Fitting a nanobody to an acidic surface of a SiaC family protein

A surface rich in carboxylates poses a chemical problem for a binder. Charged groups are well solvated, so covering them carries a cost that new polar interactions or the burial of nearby nonpolar atoms must repay. The site considered here, on a SiaC family regulatory phosphoprotein domain-containing protein from Salinivirgaceae, mixes aspartates and glutamates with aromatic and small nonpolar residues across strands, helices and loops.

The target sequence, which may be one domain of the protein, is: MSIYIHEPTSDLPSITLDSRTGTFEIGGTSFPEDAHEFFKPVLEWIDEFMEDPLDELCLCFKLTYYNTSSSKIIHTIFEKFEELYDKGYAITIEWYHDAEDEDMYESGLAYKERIDIPFEIIEM

The starting nanobody (VHH) is: QVQLQESGGGLVQPGGSLRLSCAASGSIVSLYMMGWYRQPPGKQREWVATILSSGRLYYADSVKGRFAISRDNAKNTVYLQMNDLKPEDTAVYYCNAVRKGTKSWGQGTQVTVSS

Predicted starting complex, target first:
């Protein structure tokens, strides 16, 4: 079993990944100088999870802002979980946005349009 | 492997309703996820609605508020209640079910919304 936790800063997101409880949560602001380096532990956690997945997992995104390099990582995360979903694991996605944050709402719609996993956009 | 059979499709006028059924060959209590997809004419298959074993529900934005997914464990059946149907809802509707590492699909049922 593995757990990965990152405490948020003004520029970096909160991350809680726990394969024991089925927790996958990323929130806050994502503005890393090197998104690939910053998210490497997250991608490694996902690869380990995929070797022995839980029966179900909800991917919860509670971002208030993210830059273009983070957007590419989010797409990579979704591609990995689409592979697992296609194999018959119960993967779902929840994309949260503040009530007045139309940009984050539209960002969620853009991902939802491209992704075959059950995907809900949720107003906080 | 669970076998799935859809029924309840047909021709309906805009604004009308249909109830689709997806009957499983065995118990659905152990299935983690069941859902509905549709393939409109000339388009790729798209997701419609999902129900988890926990009872959690997920809907595509285009159907939210008009469609309702439900399950009846005693009948081993999942339903899709479709209200306020529109021409763009015309598609072949497929049921699916997920058990760990295994995904099962039905044969599909045609829904046509036309005056």
């Amino acid at each position: 079993m593995s757990i990965y936790i990152h405490e948020p800063t003004s520029d970096l997101p909160s991350i809680t990944l726990d394969s024991r409880t089925g927790t996958f949560e990323i929130g806050g602001t994502s503005f890393p100088e090197d998104a690939h380096e910053f998210f490497k532990p997250v991608l490694e956690w996902i690869d380990e999870f995929m070797e022995d997945p839980l029966d179900e997992l909800c991917l919860c995104f509670k971002l208030t802002y993210y830059n273009t390099s983070s957007s590419k990582i989010i797409h990579t995360i979704f591609e990995k979980f689409e592979e697992l979903y296609d194999k018959g694991y119960a993967i779902t996605i929840e994309w949260y946005h503040d009530a007045e944050d139309e940009d984050m709402y539209e960002s969620g719609l853009a991902y939802k349009e491209r992704i075959d996993i059950p995907f809900e956009i949720i107003e906080m | 492997q669970v076998q799935l059979q859809e029924s309840g499709g047909g021709l309906v006028q805009p604004g009308g309703s249909l109830r689709l059924s997806c009957a499983a060959s065995g118990s659905i209590v152990s299935l983690y996820m069941m859902g509905w997809y549709r393939q409109p004419p000339g388009k790729q298959r798209e997701w419609v609605a999902t129900i988890l074993s926990s009872g959690r529900l997920y809907y595509a934005d285009s159907v939210k508020g008009r469609f309702a997914i439900s399950r009846d464990n005693a009948k081993n059946t999942v339903y899709l209640q479709m209200n306020d149907l529109k021409p763009e809802d015309t598609a072949v509707y497929y049921c699916n079910a997920v058990r760990k590492g295994t995904k099962s699909w039905g044969q599909g049922t045609q829904v046509t919304v036309s005056s």

Numbering is sequential along each chain and follows no antibody convention. All structures are computed, and each effect reflects a prediction model's interface score rather than a measurement. Every mutant is made from, and compared with, the best design so far, called the incumbent.

The first mutant changes Y to K at position 32, in CDR1, and the modelled interface improves. The tyrosine lies against the target's D55 and hydrogen-bonds to it, whereas the lysine keeps only the packing. No salt bridge appears, so the contacts do not explain the gain, although a positive charge plausibly suits this acidic loop. The mutant becomes the incumbent.

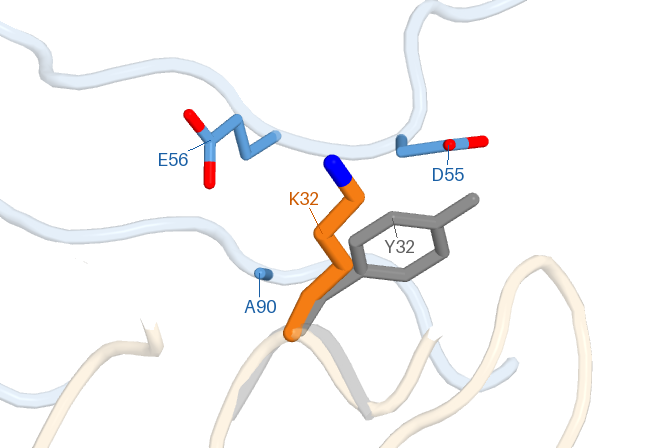
Y to K at position 32 beside target D55, E56 and A90, with the old side chain gray, the new one orange and target residues blue. Here and below, any dashes link polar atoms that lie close in one sampled model; only those that persist from model to model count as bonds in the text.

Replacing K with Y at position 103, in CDR3, gives a design that is inferior by the score. Both side chains rest on target Y85 and G88 and hydrogen-bond to the Y85 backbone. The tyrosine also reaches target D86, while binder M33 loses contact with target P118. That loss, or the removal of a positive charge, may outweigh the added packing, and K103 stays.

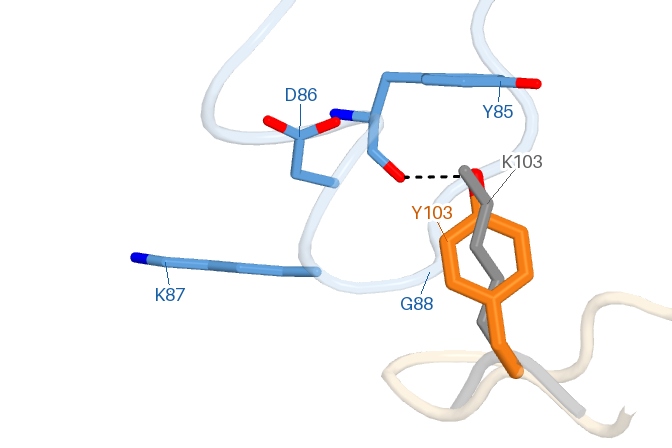
K to Y at position 103, with target Y85, D86, K87 and G88.

With T to Q at position 102, the score is essentially unchanged. Either residue only grazes target K87 and G88, which suggests that this CDR3 side chain contributes little. The incumbent stands.

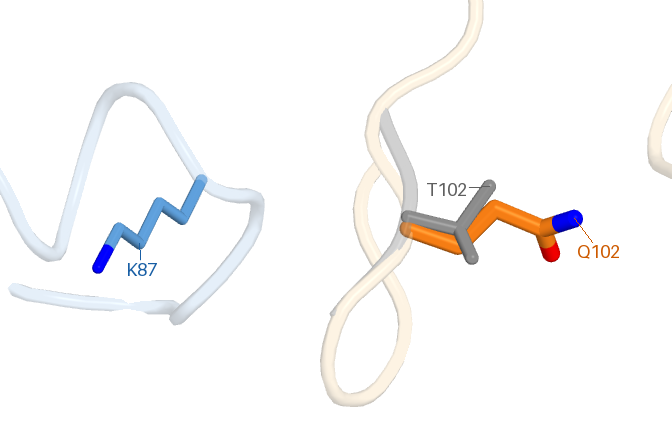
T to Q at position 102, beside target K87.

A double mutant combines M to N at position 33 with Y to S at position 58, and the modelled interface deteriorates sharply. In the incumbent, M33 of CDR1 covers target A90 and P118, while Y58 of CDR2 hydrogen-bonds to target T92 and E94 and lies against T92, P118 and E120. The mutant cannot be placed reliably and is discarded. Small polar residues probably give up packing, but the two effects cannot be separated.

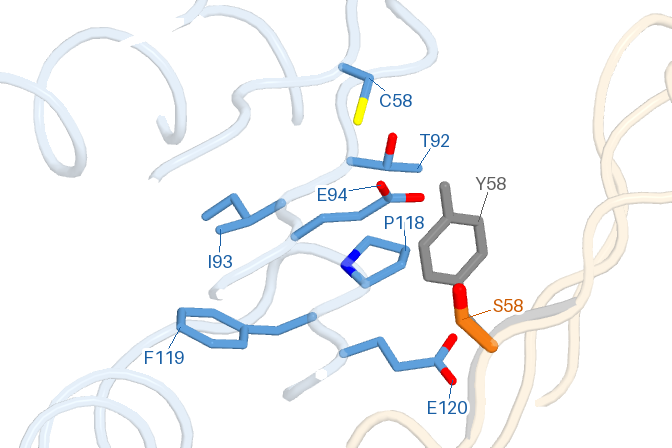
Y to S at position 58, overlaid on the incumbent's pose near target T92, E94, P118 and E120.

Changing M to I at position 33 alone yields a mutant predicted to bind far more weakly. No dependable pose emerges, even though isoleucine is also hydrophobic. The patch at target A90 and P118 may need the reach and flexibility of methionine, which is retained.

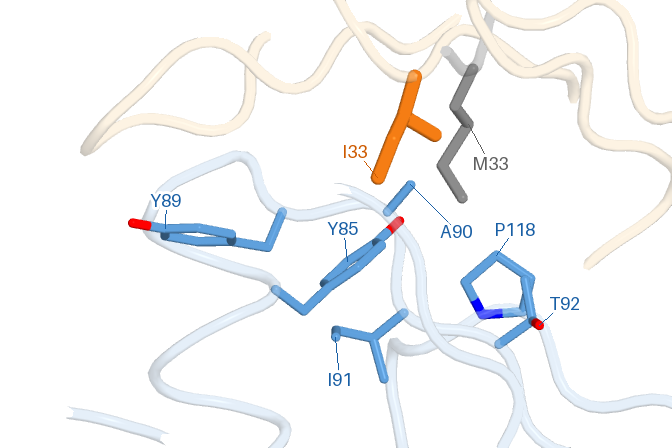
M to I at position 33, with target Y85, A90, T92 and P118.

R to S at position 99 leaves the design about level with the incumbent. Both CDR3 residues merely brush target G88. Elsewhere, binder Y37 gains packing against target D116 and binder K103 forms a salt bridge with target D86, but without net benefit, and the replacement is not adopted.

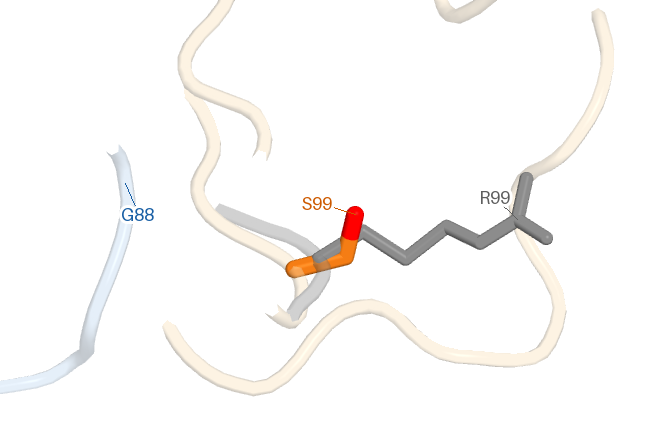
R to S at position 99, beside target G88.

The mutant with R to E at position 56, in CDR2, is greatly inferior by the score. The arginine forms a salt bridge with target E94, and with glutamate the binding arrangement becomes uncertain. Exchanging an ion pair for repulsion between carboxylates is a likely cause. R56 remains.

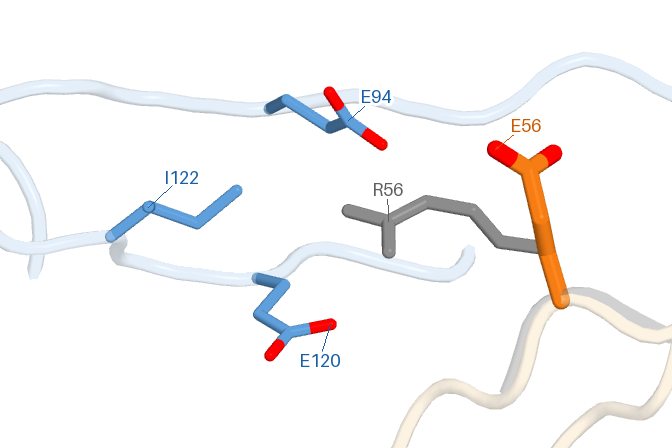
R to E at position 56, overlaid on the incumbent's pose near target E94, E120 and I122.

Pairing T to L at position 50 with R to K at position 99 makes no appreciable difference to the score. Leucine sits against target P118 as threonine does, and lysine, like arginine, only skims target G88. Binder K103 gains contact with target D86, while binder Y59 loses a backbone hydrogen bond to target K112. Neither replacement is carried forward.

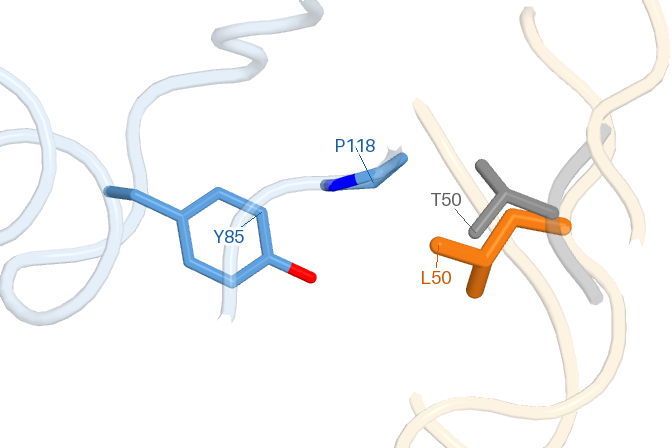
T to L at position 50, with target Y85 and P118.

After Y to W at position 58, the modelled interface deteriorates severely. Tryptophan preserves aromatic character, yet the model finds no convincing placement for the binder. The indole is bulkier and lacks the hydroxyl suited to bonding with target T92 and E94, and either difference could matter. The incumbent keeps its tyrosine.

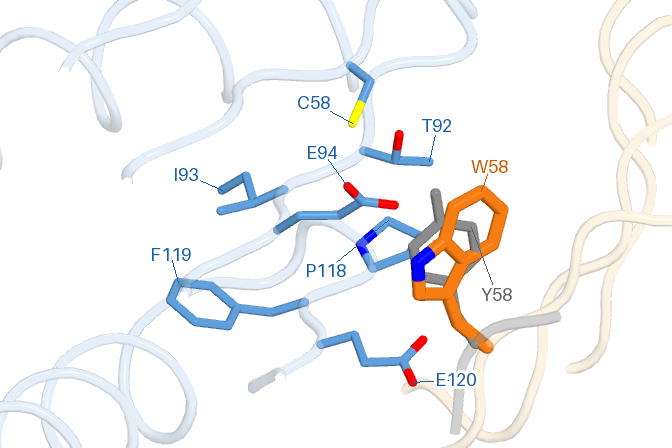
Y to W at position 58, with target T92, E94, P118 and E120.

With K to W at position 103, the nanobody is predicted to bind more tightly. Tryptophan preserves the hydrogen bond to the backbone of target Y85 and the packing against Y85 and G88, and binder Y58 now also touches target F119. Since tyrosine fares worse than lysine here, aromaticity alone is insufficient; the indole may combine a broad face with a well-placed donor. W103 joins K32 in the incumbent.

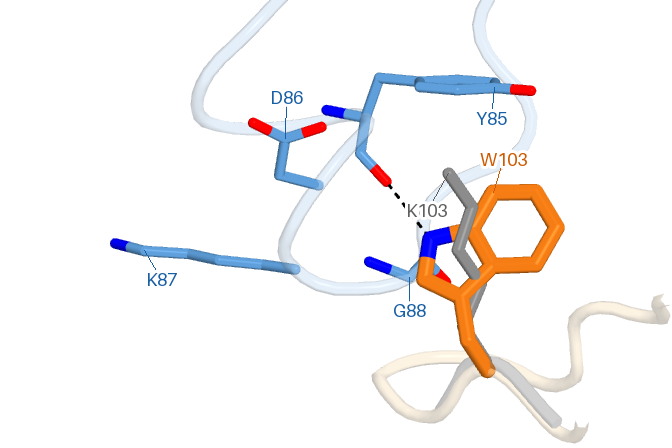
K to W at position 103, with target Y85, D86, K87 and G88.

Two CDR2 replacements, L to N at position 52 and Y to R at position 59, together prove superior by the score. Position 52 gives up its packing on target T92 and only grazes E56, but the neighbouring binder S53 now hydrogen-bonds to target E56 through both backbone and side chain. R59 keeps the backbone hydrogen bond to target K112 and adds another, along with a salt bridge, to target E120. These polar gains appear to outweigh the contacts that binder M33 loses with target Y85 and P118. Neither replacement can be credited alone, and both enter the incumbent.

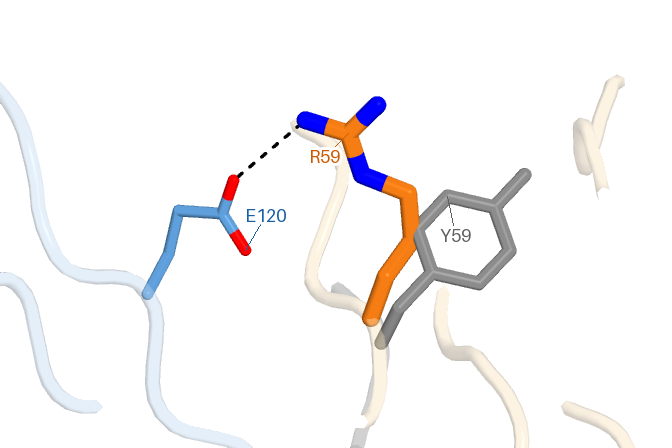
Y to R at position 59, beside target E120.

When K to R at position 100 accompanies W to K at position 103, the modelled interface deteriorates markedly. R100 retains the packing on target D55 and Y89, and adds salt bridges to D52 and D55 and a hydrogen bond to the P53 backbone. K103 has the same partners as tryptophan, and binder V98 gains contact with target Y89. These richer contacts do not account for the decline, and the pair is rejected.

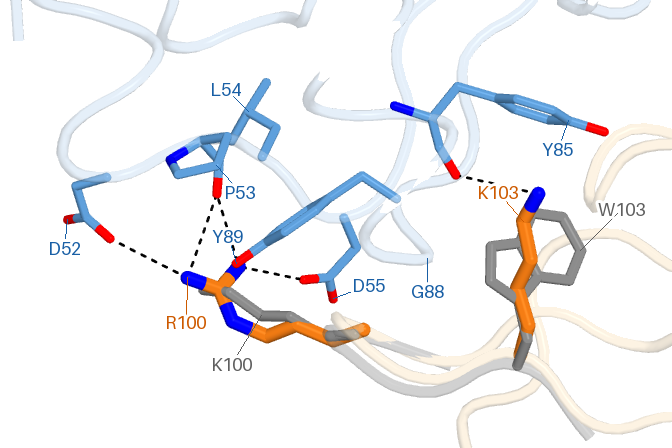
K to R at position 100 and W to K at position 103, with target D52, P53, D55, Y85, G88 and Y89.

A mutant carrying Y to N at position 58 and G to Y at position 101 is predicted to bind much more weakly. It has no trustworthy pose and is set aside. Asparagine probably cannot span the target surface from T92 to E120 as tyrosine does, and a bulky residue at 101 may disturb the glycine's main-chain hydrogen bond to the backbone of target G88. Either change could be responsible.

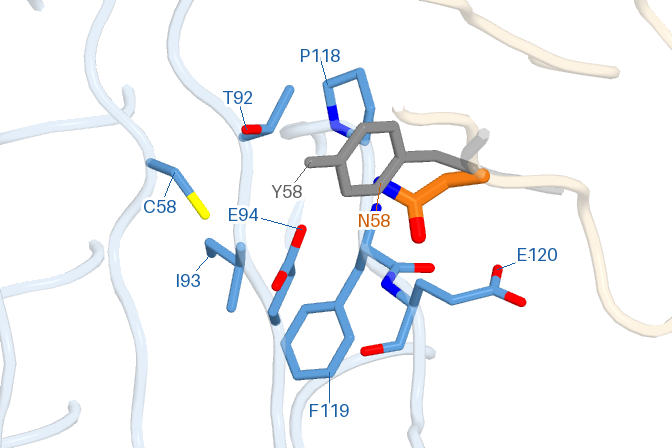
Y to N at position 58, overlaid on the incumbent's pose near target T92, E94, F119 and E120.

On its own, W to K at position 103 is far inferior by the score. Lysine still bonds to the backbone of target Y85 and touches G88, but no longer packs against Y85. This reversion could therefore suffice to explain the decline seen alongside R100. Its cost exceeds the earlier gain from tryptophan, suggesting that the effect depends on the rest of the binder. W103 is kept.

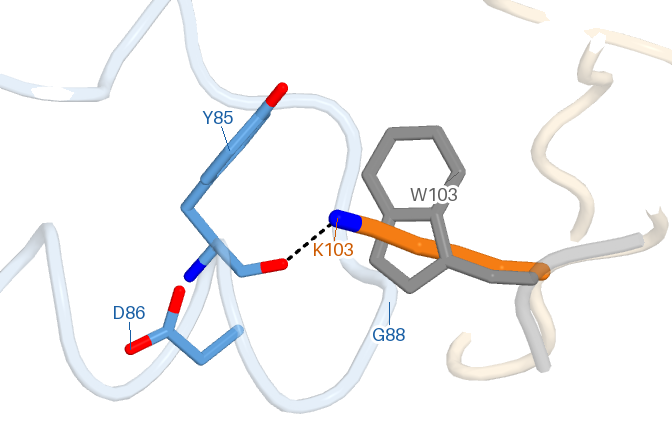
W to K at position 103, with target Y85, D86 and G88.

Combining K to V at position 100 with G to S at position 101 makes the modelled interface deteriorate greatly. The binder's position is unresolved, so the incumbent holds. Valine may be too short to reproduce the lysine's packing on target D55 and Y89, or serine may disfavour the backbone shape that meets target G88.

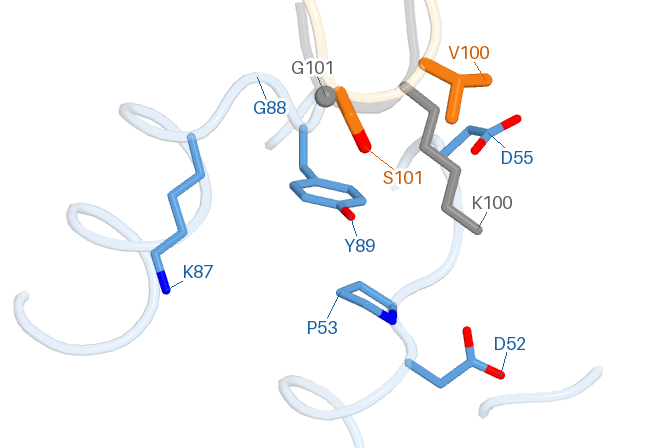
K to V at position 100 and G to S at position 101, overlaid on the incumbent's pose near target D55, G88 and Y89.

For W to P at position 103, predicted binding is far weaker. Proline, which cannot donate a hydrogen bond, touches target G88 but loses both interactions with Y85. The damage extends along CDR3: V98 leaves target G88, K100 leaves target Y89, and G101 loses its backbone bond to G88. The constrained ring probably reshapes the loop, and the mutant is dropped.

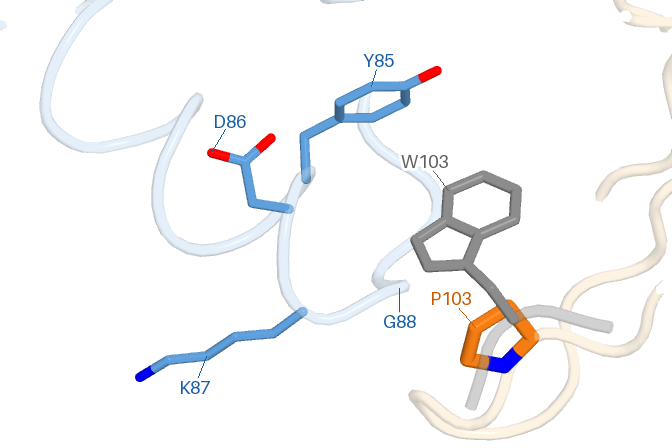
W to P at position 103, with target Y85, D86, K87 and G88.

Introducing R to P at position 56 produces a design much inferior by the score. The model cannot settle on a pose. Proline cannot supply the arginine's salt bridge to target E94 and may also distort CDR2. As with glutamate, loss of that ion pair is a plausible cause, and arginine stays.

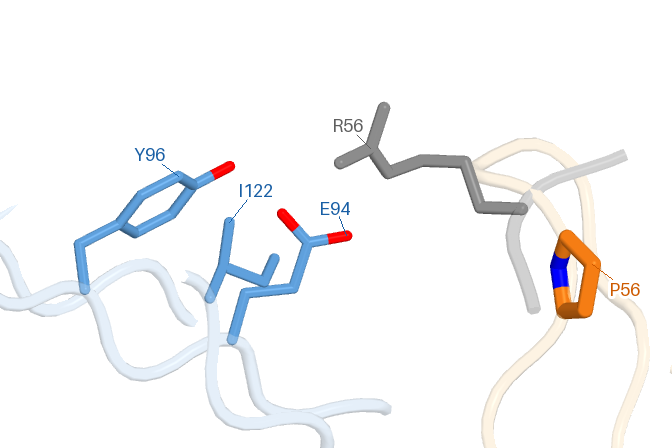
R to P at position 56, overlaid on the incumbent's pose near target E94, Y96 and I122.

With Y to R at position 58, the mutant is expected to bind far more weakly. Although target E94 and E120 lie close by, no reliable complex forms in the model. A complementary charge apparently cannot substitute for the tyrosine's ring and hydroxyl, and the incumbent is unchanged.

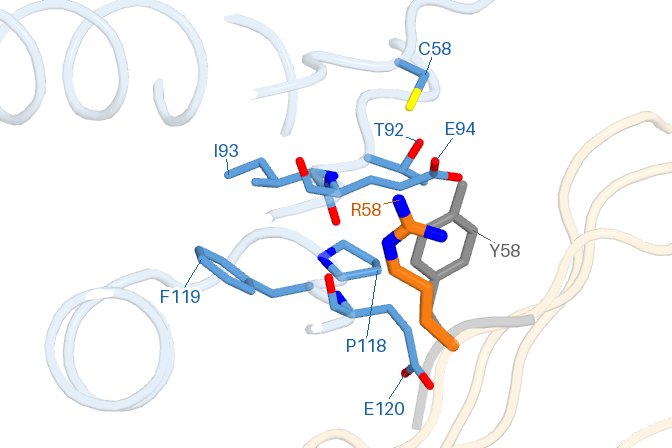
Y to R at position 58, overlaid on the incumbent's pose near target T92, E94, P118 and E120.

The best design overall carries Y to K at position 32, L to N at position 52, Y to R at position 59 and K to W at position 103. It is far superior to the starting nanobody by the score, and its interface is predicted with confidence.

Its sequence is: QVQLQESGGGLVQPGGSLRLSCAASGSIVSLKMMGWYRQPPGKQREWVATINSSGRLYRADSVKGRFAISRDNAKNTVYLQMNDLKPEDTAVYYCNAVRKGTWSWGQGTQVTVSS

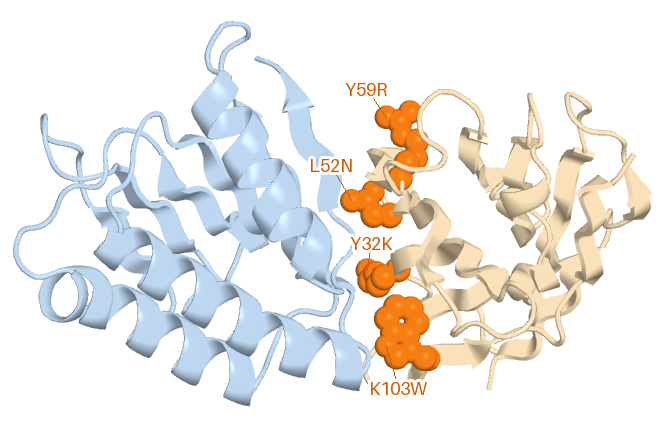
The whole final complex, with the target pale blue, the binder pale orange and side chains that differ from the start as orange spheres.

Against this target, the predictions favor closely fitted side chains surrounded by positive charge. Binder position 58 calls for tyrosine, which bonds to target T92 and E94 while covering P118 to E120. Position 33 prefers a flexible methionine over target A90, and position 103 does best with tryptophan against target Y85 and G88. Around these, binder R56 pairs with target E94, R59 (tested only with N52) pairs with E120, and K32 lies against D55. Binder K100 and G101 are worth preserving, although neither is varied alone, while positions 50, 99 and 102 tolerate the replacements tried without benefit. The predictions disfavor exchanging Y58 or M33 even for chemically similar residues, removing the positive charge at 56, and placing proline at 56 or 103. They also caution against giving up a well-fitted aromatic residue simply to bring more positive charge to this acidic surface.